Interviewer: The target is the cell division protein SepF from Fusobacterium: MEKETSIVFLKPKRFEDCDDCVRYVAEDKIVNVNLKDLKEKDARRLYDYVHGAVYVKQAKLIDIGENIFCCVPKNINSEVKYNQGNTSKSNEEEEIIPFAK

The starting binder is a nanobody: EVQLLESGGGLVQPGGSLRLSCAASGFTIGSYVMSWVRQAPGKGPEWVSGIFYNDGLKYYARSVKGRFTISRDNSKNTLYLQMNSLRAEDTAVYYCARIEVSEDEEISPGNLDYRGQGTLVTVSS

A model of the two together, with the target as the first chain:
């Protein structure tokens, strides 16, 4: 019984689909968002929009590459792999580690 | 077709360690979100851990924090769960699962399509 965690996978087709993304973030679910079907401008708008909700919920927003980002609620333990390829779109969003940024 | 074979369970004393393996065939595990789910006797299934695509994100249930580590070896097409500091409440059948989504979908342990029989872990003194 219990506190069951859900993982939601979303592949928005239009910027307005950001409302669904935000709703699941507000429900403290793990939300995986694939931006592949959005034009670059709308993908950036949606990313920024969802990032605001992530901030309010004190969740984490993690870019996992290949046009996919994941929102992890604050109550879920997670590990993020550091990416050394700076020109790629992954990484550098840091989880802070001892030696800091 | 798609097959998942869990192994590595057994009887162990509290504080002990086990390493579970999940051999996959019919697909490449590196291309999917993979997870471990466990089901204790008389209880519903619960997430234990998951690993996303390029290993960029791993997650763990609060109850296994700091004790379990998920990993995979793409050359062997095998998913692993290293379990340390085992406790009686870790007693359960452990399943690995592939998460496959083609459109918007909400996934929980209760609506996964488990393919293997699982591997039993019993932690008892």
């Amino acid at each position: 019984m219990e506190k069951e965690t859900s993982i939601v996978f979303l592949k928005p087709k239009r910027f307005e689909d950001c409302d669904d993304c935000v709703r699941y973030v507000a429900e403290d679910k793990i939300v995986n968002v694939n931006l592949k079907d959005l034009k670059e401008k709308d993908a950036r708008r949606l990313y920024d929009y969802v990032h605001g909700a992530v901030y309010v919920k004190q969740a984490k927003l993690i870019d996992i590459g290949e046009n996919i980002f994941c929102c992890v609620p604050k109550n879920i333990n997670s590990e993020v792999k550091y990416n050394q390829g700076n020109t790629s779109k992954s990484n550098e969003e840091e989880e802070i580690i001892p030696f800091a940024k | 077709e798609v097959q998942l074979l869990e192994s590595g369970g057994g009887l162990v004393q509290p504080g002990g360690s086990l390493r579970l393996s999940c051999a996959a065939s019919g697909f490449t595990i590196g291309s999917y979100v993979m997870s471990w789910v466990r089901q204790a006797p008389g209880k519903g299934p619960e997430w234990v851990s998951g690993i996303f695509y390029n290993d960029g994100l791993k997650y763990y249930a609060r109850s296994v924090k700091g004790r379990f580590t998920i990993s995979r070896d793409n050359s062997k097409n095998t998913l692993y769960l290293q379990m340390n500091s085992l406790r009686a409440e870790d007693t359960a059948v452990y399943y690995c699962a592939r998460i496959e989504v083609s459109e918007d979908e909400e996934i929980s342990p209760g609506n996964l399509d488990y393919r293997g029989q699982g591997t039993l872990v019993t932690v008892s003194s």

Where does it sit?

Designer: All structures and outcomes here are computed, not measured. Numbering runs sequentially along each chain. The nanobody's CDR3 pairs backbones with the target strand carrying I7 and F9, while binder E106 hydrogen-bonds to target S6 and forms a salt bridge with target K29. CDR2 and the adjoining framework pair with target N77, E79 and K81 and cover a hydrophobic patch around target I62, I64 and C70. This design is our first reference.

Interviewer: What happens with Y53N+D104R?

Designer: Predicted affinity decreases. In the reference, binder Y53 rests against target I64 and I68, and binder D104 touches target L10 and hydrogen-bonds to the backbone of K11. The candidate cannot be placed reliably, and neither mutation can be blamed separately.

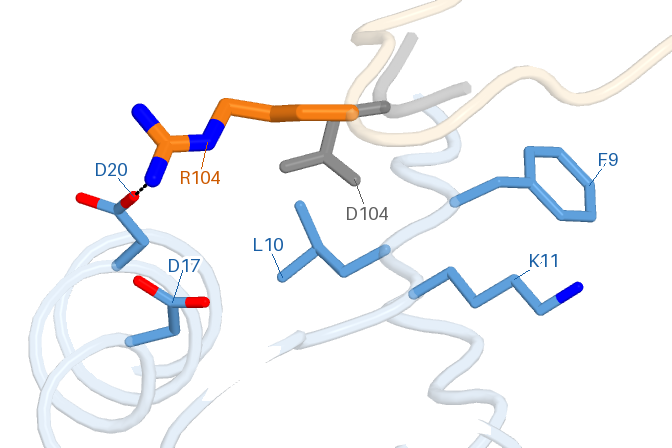
D104R near target L10 and K11, with the old side chain gray, the new one orange and target residues blue. Each close-up shows one of several predicted models, with close polar atoms joined by dashes; the text counts only contacts that most of the models share.

Interviewer: And Y59R+E106Q?

Designer: It comes out far behind in the prediction, with no dependable binding mode. Arginine puts a charge where binder Y59 meets hydrophobic target I7 and I30, and glutamine removes the charge that pairs with target K29. Either could be costly.

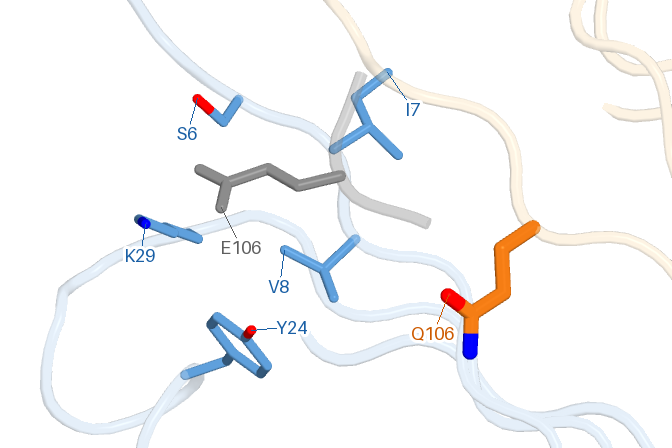
E106Q, overlaid on the reference pose, beside target S6 and K29.

Interviewer: How about N54M+E106W?

Designer: This is expected to be a much weaker binder, and its placement is uncertain. Methionine's side chain cannot reproduce binder N54's hydrogen bond to the target I64 backbone, nor can tryptophan form a salt bridge with target K29. Losing these polar links may explain it.

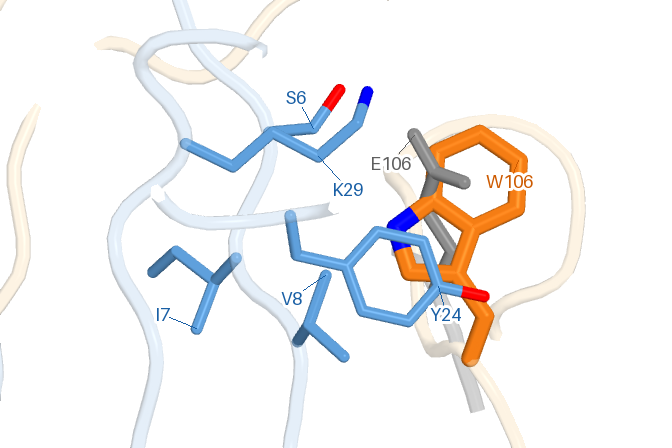
E106W with target S6, V8 and K29.

Interviewer: What does G56R+E105Q do?

Designer: It is predicted to strengthen binding and becomes the reference. Binder R56 and Q105 keep their backbone hydrogen bonds to target K81 and F9, respectively, and Q105 now also lies against F9. Binder V33 loses contact with that residue, and binder R62 loses its bond to target N75. The credit cannot be divided between the mutations.

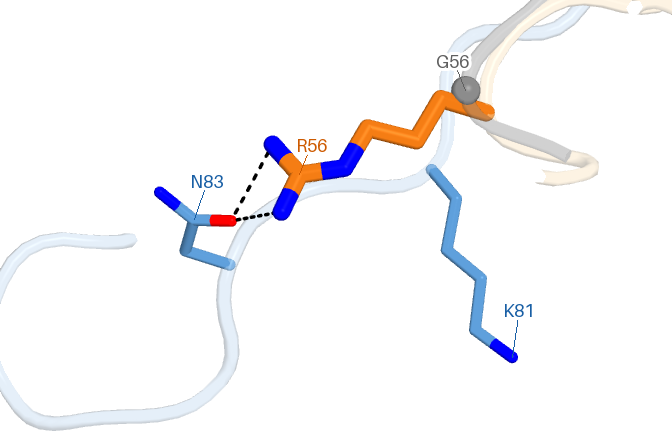
G56R next to target K81 and N83.

Interviewer: From there, what about D55T+L57V?

Designer: It comes out behind in the prediction. Binder D55 only grazes target K81, and threonine finds no lasting partner. Binder L57 spans target I64 and C70, whereas valine reaches just I64, and the nanobody settles differently. The shorter side chain may underfill that patch.

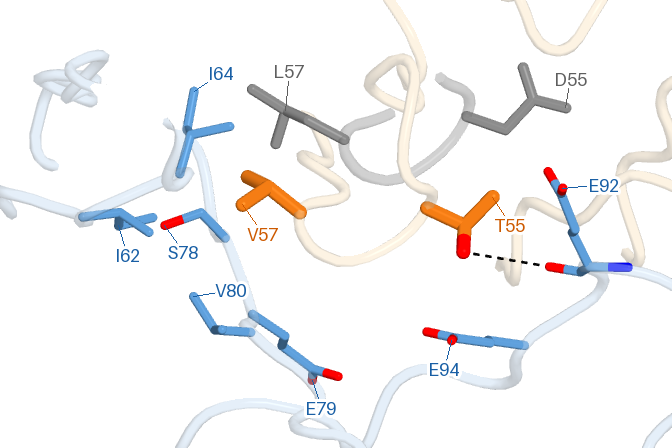
L57V and D55T with target I62, I64 and V80.

Interviewer: And Q105D alone?

Designer: Predicted affinity decreases sharply. Binder Q105 leans on target F9 and pairs with its backbone, but with aspartate no convincing complex emerges. A short, charged side chain that favors strands poorly may be unsuitable beside that aromatic residue.

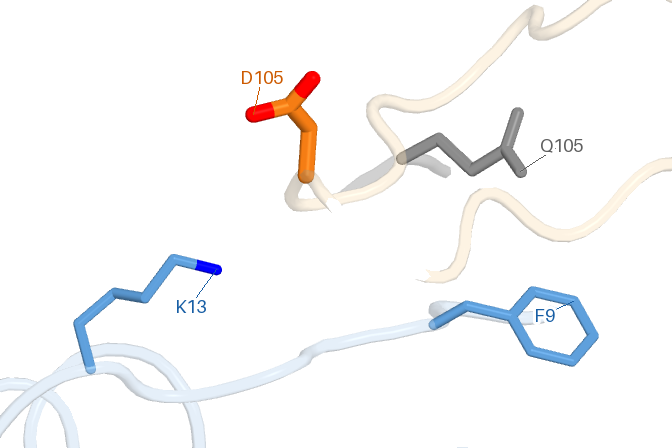
Q105D, superimposed on the reference pose, near target F9 and K13.

Interviewer: How does F52Y+E103F+D104G fare?

Designer: It comes out ahead in the prediction and is the new reference. Binder F52 touches target C70, while tyrosine meets target I64 and hydrogen-bonds to N32. Binder E103 hardly engages, but phenylalanine lies across target F9, L10 and K11. Binder G104 gives up the aspartate's bond to target K11 and takes over backbone pairing with F9 from binder Q105. Binder R56 also gains bonds to the target backbone at D63 and K81. Added burial and hydrogen bonding plausibly both contribute.

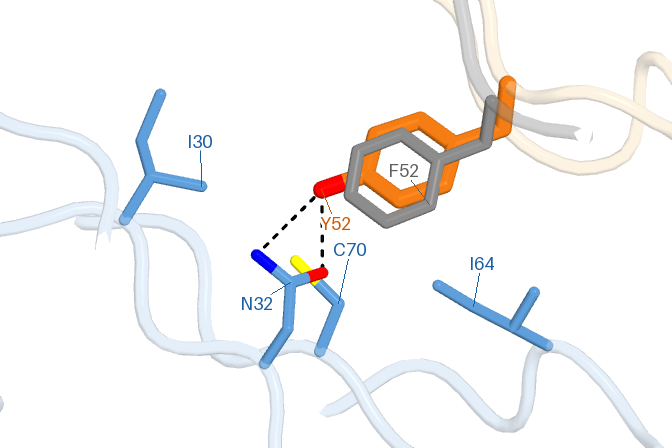
F52Y among target N32, I64 and C70.

Interviewer: What about Y52N+E106Y+S108K?

Designer: It is predicted to weaken binding greatly, leaving no trustworthy placement. It removes the ring against target N32 and I64 and the acid facing target K29, which seem the likelier causes. Binder S108 only skims target E4, T5 and S6, though lysine's own effect is unknown.

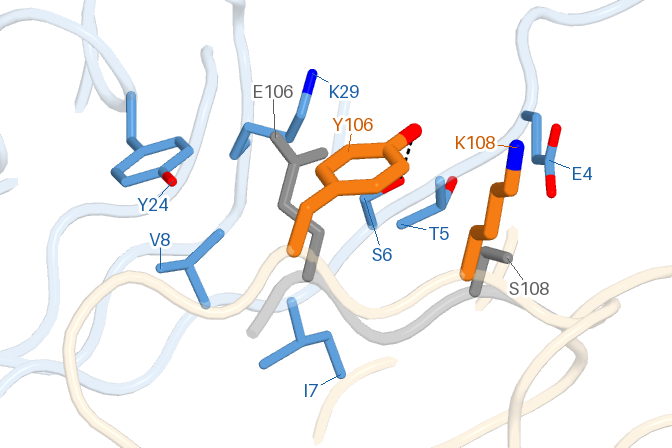
E106Y and S108K alongside target E4, S6 and K29.

Interviewer: And V33W+F103W+Q105Y?

Designer: Predicted affinity is about unchanged, so the reference stays. Binder W33 reaches target F9 and N32, where valine scarcely engages. Binder W103 keeps the phenylalanine's partners and adds target N32, N34 and I68, while binder Y105 regains backbone pairing with target F9. Some contacts elsewhere disappear, but it is unclear why the additions bring no benefit.

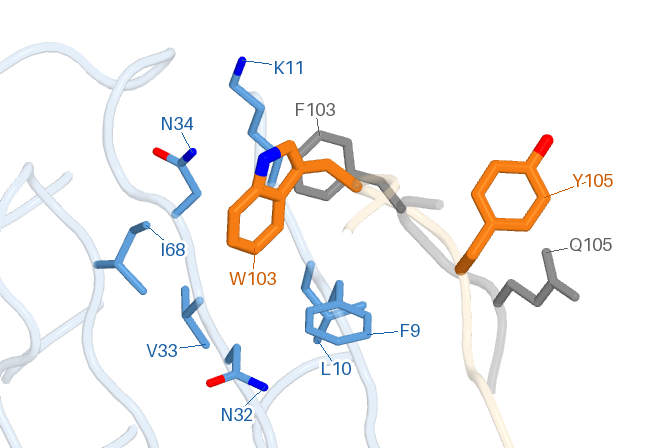
F103W and Q105Y with target F9, K11, N32 and N34.

Interviewer: What comes of R56M+F103M?

Designer: The candidate is expected to be a weaker binder. Its M103 touches the same target residues as phenylalanine. Its M56 keeps the backbone pairing and meets target I64 and Y82, but cannot donate arginine's side-chain hydrogen bonds to the target backbone at D63 and K81. That loss is a plausible cause, though it is not isolated.

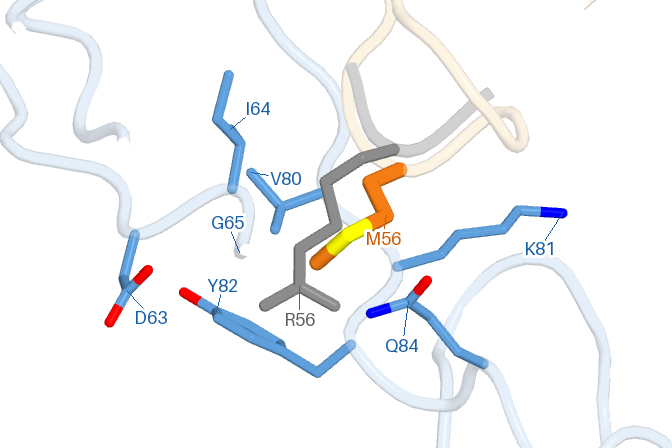
R56M near target D63, I64, K81 and Y82.

Interviewer: How about L57F+P109N?

Designer: It falls far behind in the prediction, and its position on the target is unresolved. Binder L57 nestles among target I62, C70 and V72, where a rigid ring may not fit. Binder P109 rests on target E4, and replacing it could loosen CDR3.

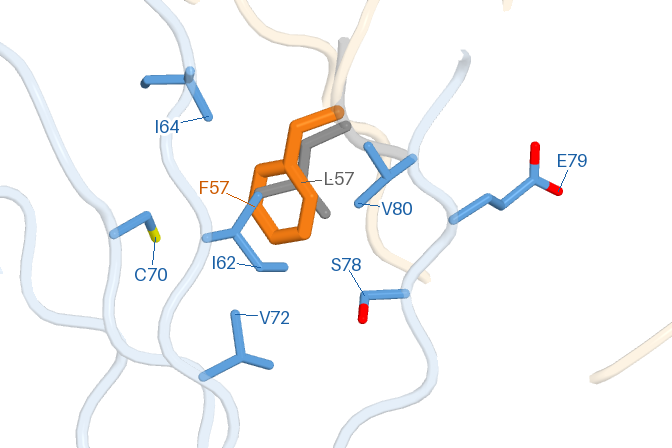
L57F facing target I62, C70 and V72.

Interviewer: And Y53P?

Designer: Predicted affinity increases, making this the reference. Binder Y53 touches target I64, while proline has no consistent partner, and binder N54 loses its bond to the target I64 backbone. The contacts do not explain the gain. Proline may favor a useful CDR2 shape, but that is conjecture.

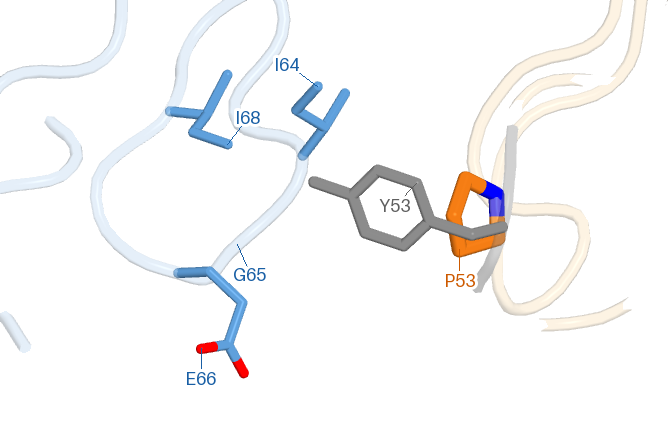
Y53P near target I64 and I68.

Interviewer: What does the reversal Y52F do?

Designer: It is predicted to weaken binding. Phenylalanine still meets target I64 but loses both the contact and the hydrogen bond with target N32. Since only a hydroxyl is removed, this suggests that the polar tip matters where an asparagine borders the hydrophobic patch.

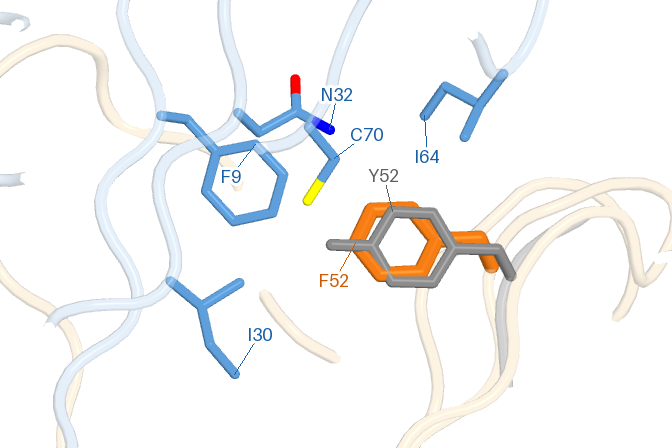
Y52F with target N32 and I64.

Interviewer: And P109Y?

Designer: Predicted affinity decreases steeply. Proline only brushes target E4 and T5 here, whereas tyrosine presses against both and adds a backbone hydrogen bond to E4. Elsewhere, binder L57 loses target I62, and binder E106 trades target Y24 for V8. These changes hardly account for the drop, so proline's constraint on the loop may be what counts.

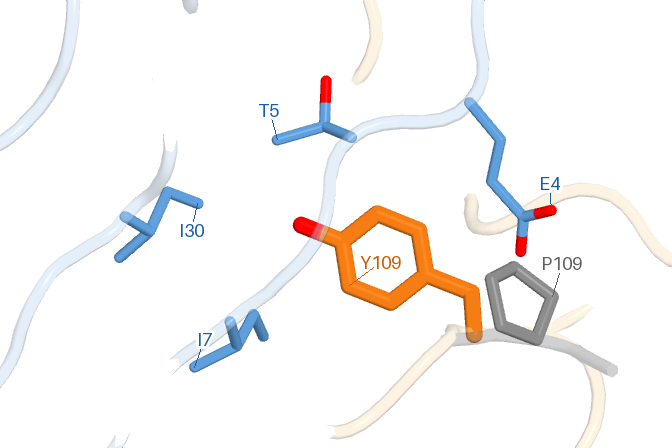
P109Y beside target E4 and T5.

Interviewer: How does F103Q+E106Y compare?

Designer: It is expected to be a far weaker binder. Glutamine lets go of target F9, L10 and K11, while tyrosine touches target V8 without the links to S6 and K29. Binder G104 also loses its backbone bond to target F9. CDR3 appears to lose two anchors at once.

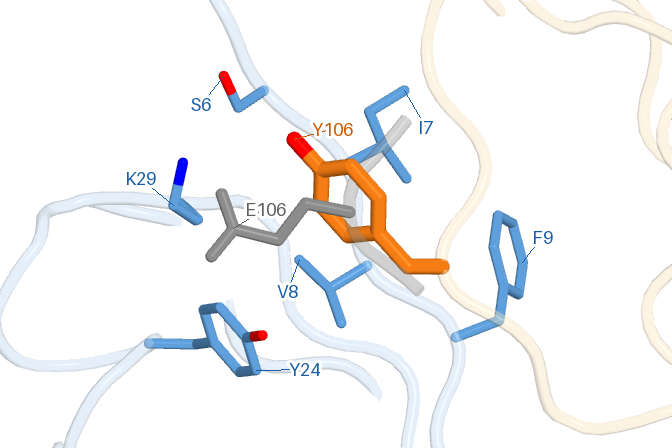
E106Y near target S6, V8 and K29.

Interviewer: What about S31D+D113A?

Designer: It comes out ahead in the prediction and is carried forward as the reference. Binder S31 has no regular partner, but aspartate lies against I97 and P98 in the target's C-terminal tail. Binder Y32 and P53 join in, the former meeting target P98 and the latter I97 and F99. Binder position 113 makes no sustained contact either way. Recruiting the tail may explain the gain, although either mutation could promote it.

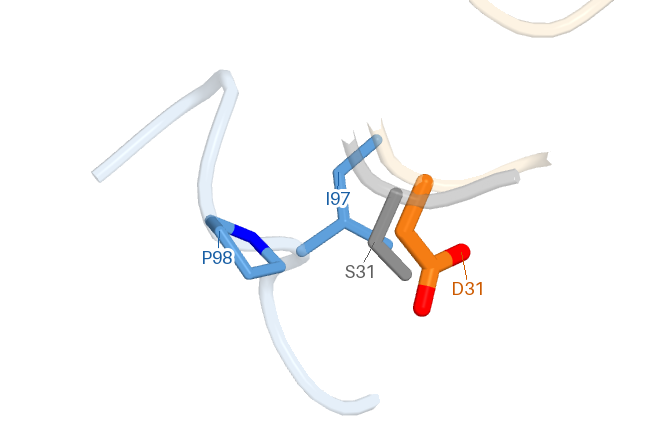
S31D with target I97 and P98.

Interviewer: And R56F+P109N?

Designer: This is predicted to weaken binding substantially. Phenylalanine contacts target D63, I64 and V80 and keeps the backbone pairing with K81, but arginine's side-chain bonds vanish. Asparagine only skirts target E4, where proline sits closely. Despite some new contacts elsewhere, binder D31 and Y32 release the tail. Lost hydrogen bonds and a looser CDR3 could both contribute.

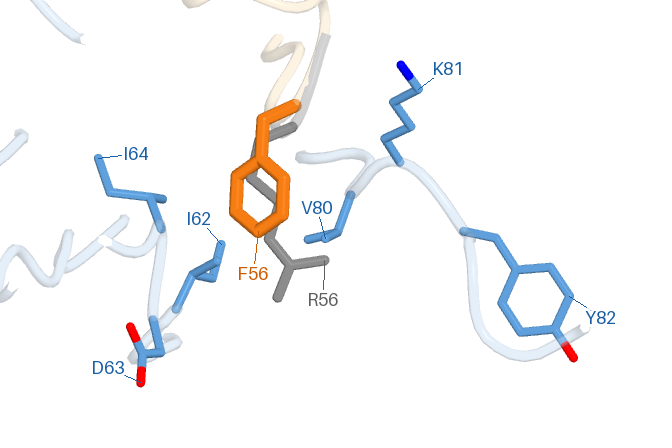
R56F among target D63, I64, V80 and K81.

Interviewer: What does F103Q do by itself?

Designer: It comes out far behind in the prediction. Glutamine touches target K11 and hydrogen-bonds to its backbone, but gives up the ring's contacts with target F9 and L10. Binder D31 and Y32 again lose the tail. The added polar bond apparently cannot replace that hydrophobic coverage.

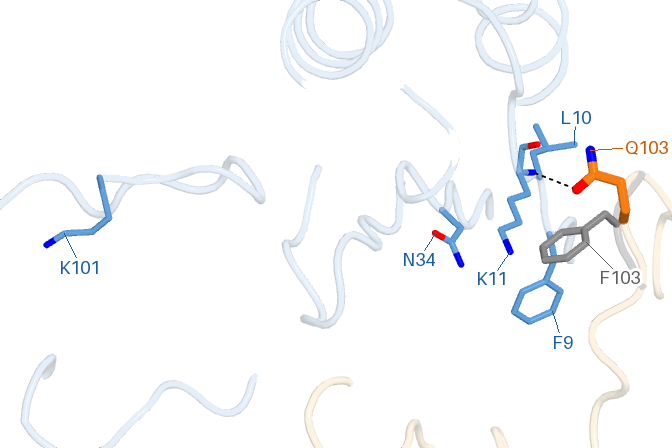
F103Q beside target F9, L10 and K11.

Interviewer: Which candidate is best overall?

Designer: The one carrying S31D+F52Y+Y53P+G56R+E103F+D104G+E105Q+D113A. It is expected to be a far stronger binder than the starting design, and its interface is predicted with confidence. Its sequence is: EVQLLESGGGLVQPGGSLRLSCAASGFTIGDYVMSWVRQAPGKGPEWVSGIYPNDRLKYYARSVKGRFTISRDNSKNTLYLQMNSLRAEDTAVYYCARIEVSFGQEISPGNLAYRGQGTLVTVSS

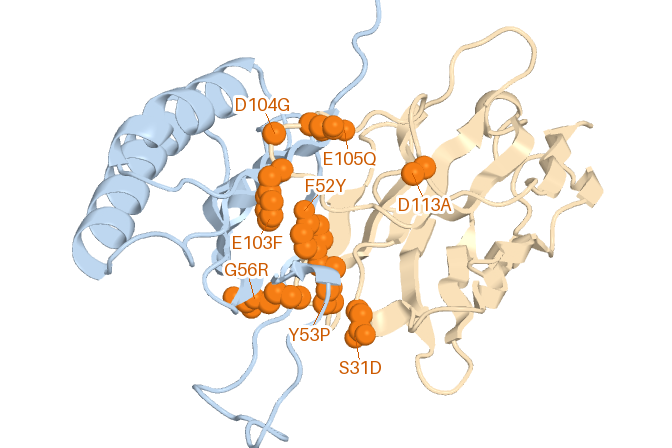
The final complex, with the target pale blue, the binder pale orange and side chains that differ from the start as orange spheres.

Interviewer: So what does this target want from a binder?

Designer: The predictions favor backbone pairing on two fronts: binder G104 and I107 with target F9 and I7, and binder R56, K58 and Y60 with target K81, E79 and N77.

Around that frame, they favor an aromatic at binder position 103 over target F9 and L10, and tyrosine at binder 52 for target N32. Prolines at binder 53 and 109 are preferred, possibly for loop shape. With support only from combined mutations, they also favor binder R56 donating hydrogen bonds to the target backbone, L57 filling the hydrophobic patch, E106 facing target S6 and K29, and binder D31, together with A113, in a design that engages the target's tail.

They argue against aspartate at binder 105, glutamine at 103, tyrosine at 109 and removing the hydroxyl at 52. Every candidate replacing binder E106 or resizing L57 also falls behind, and extra aromatic bulk does not reliably raise predicted affinity.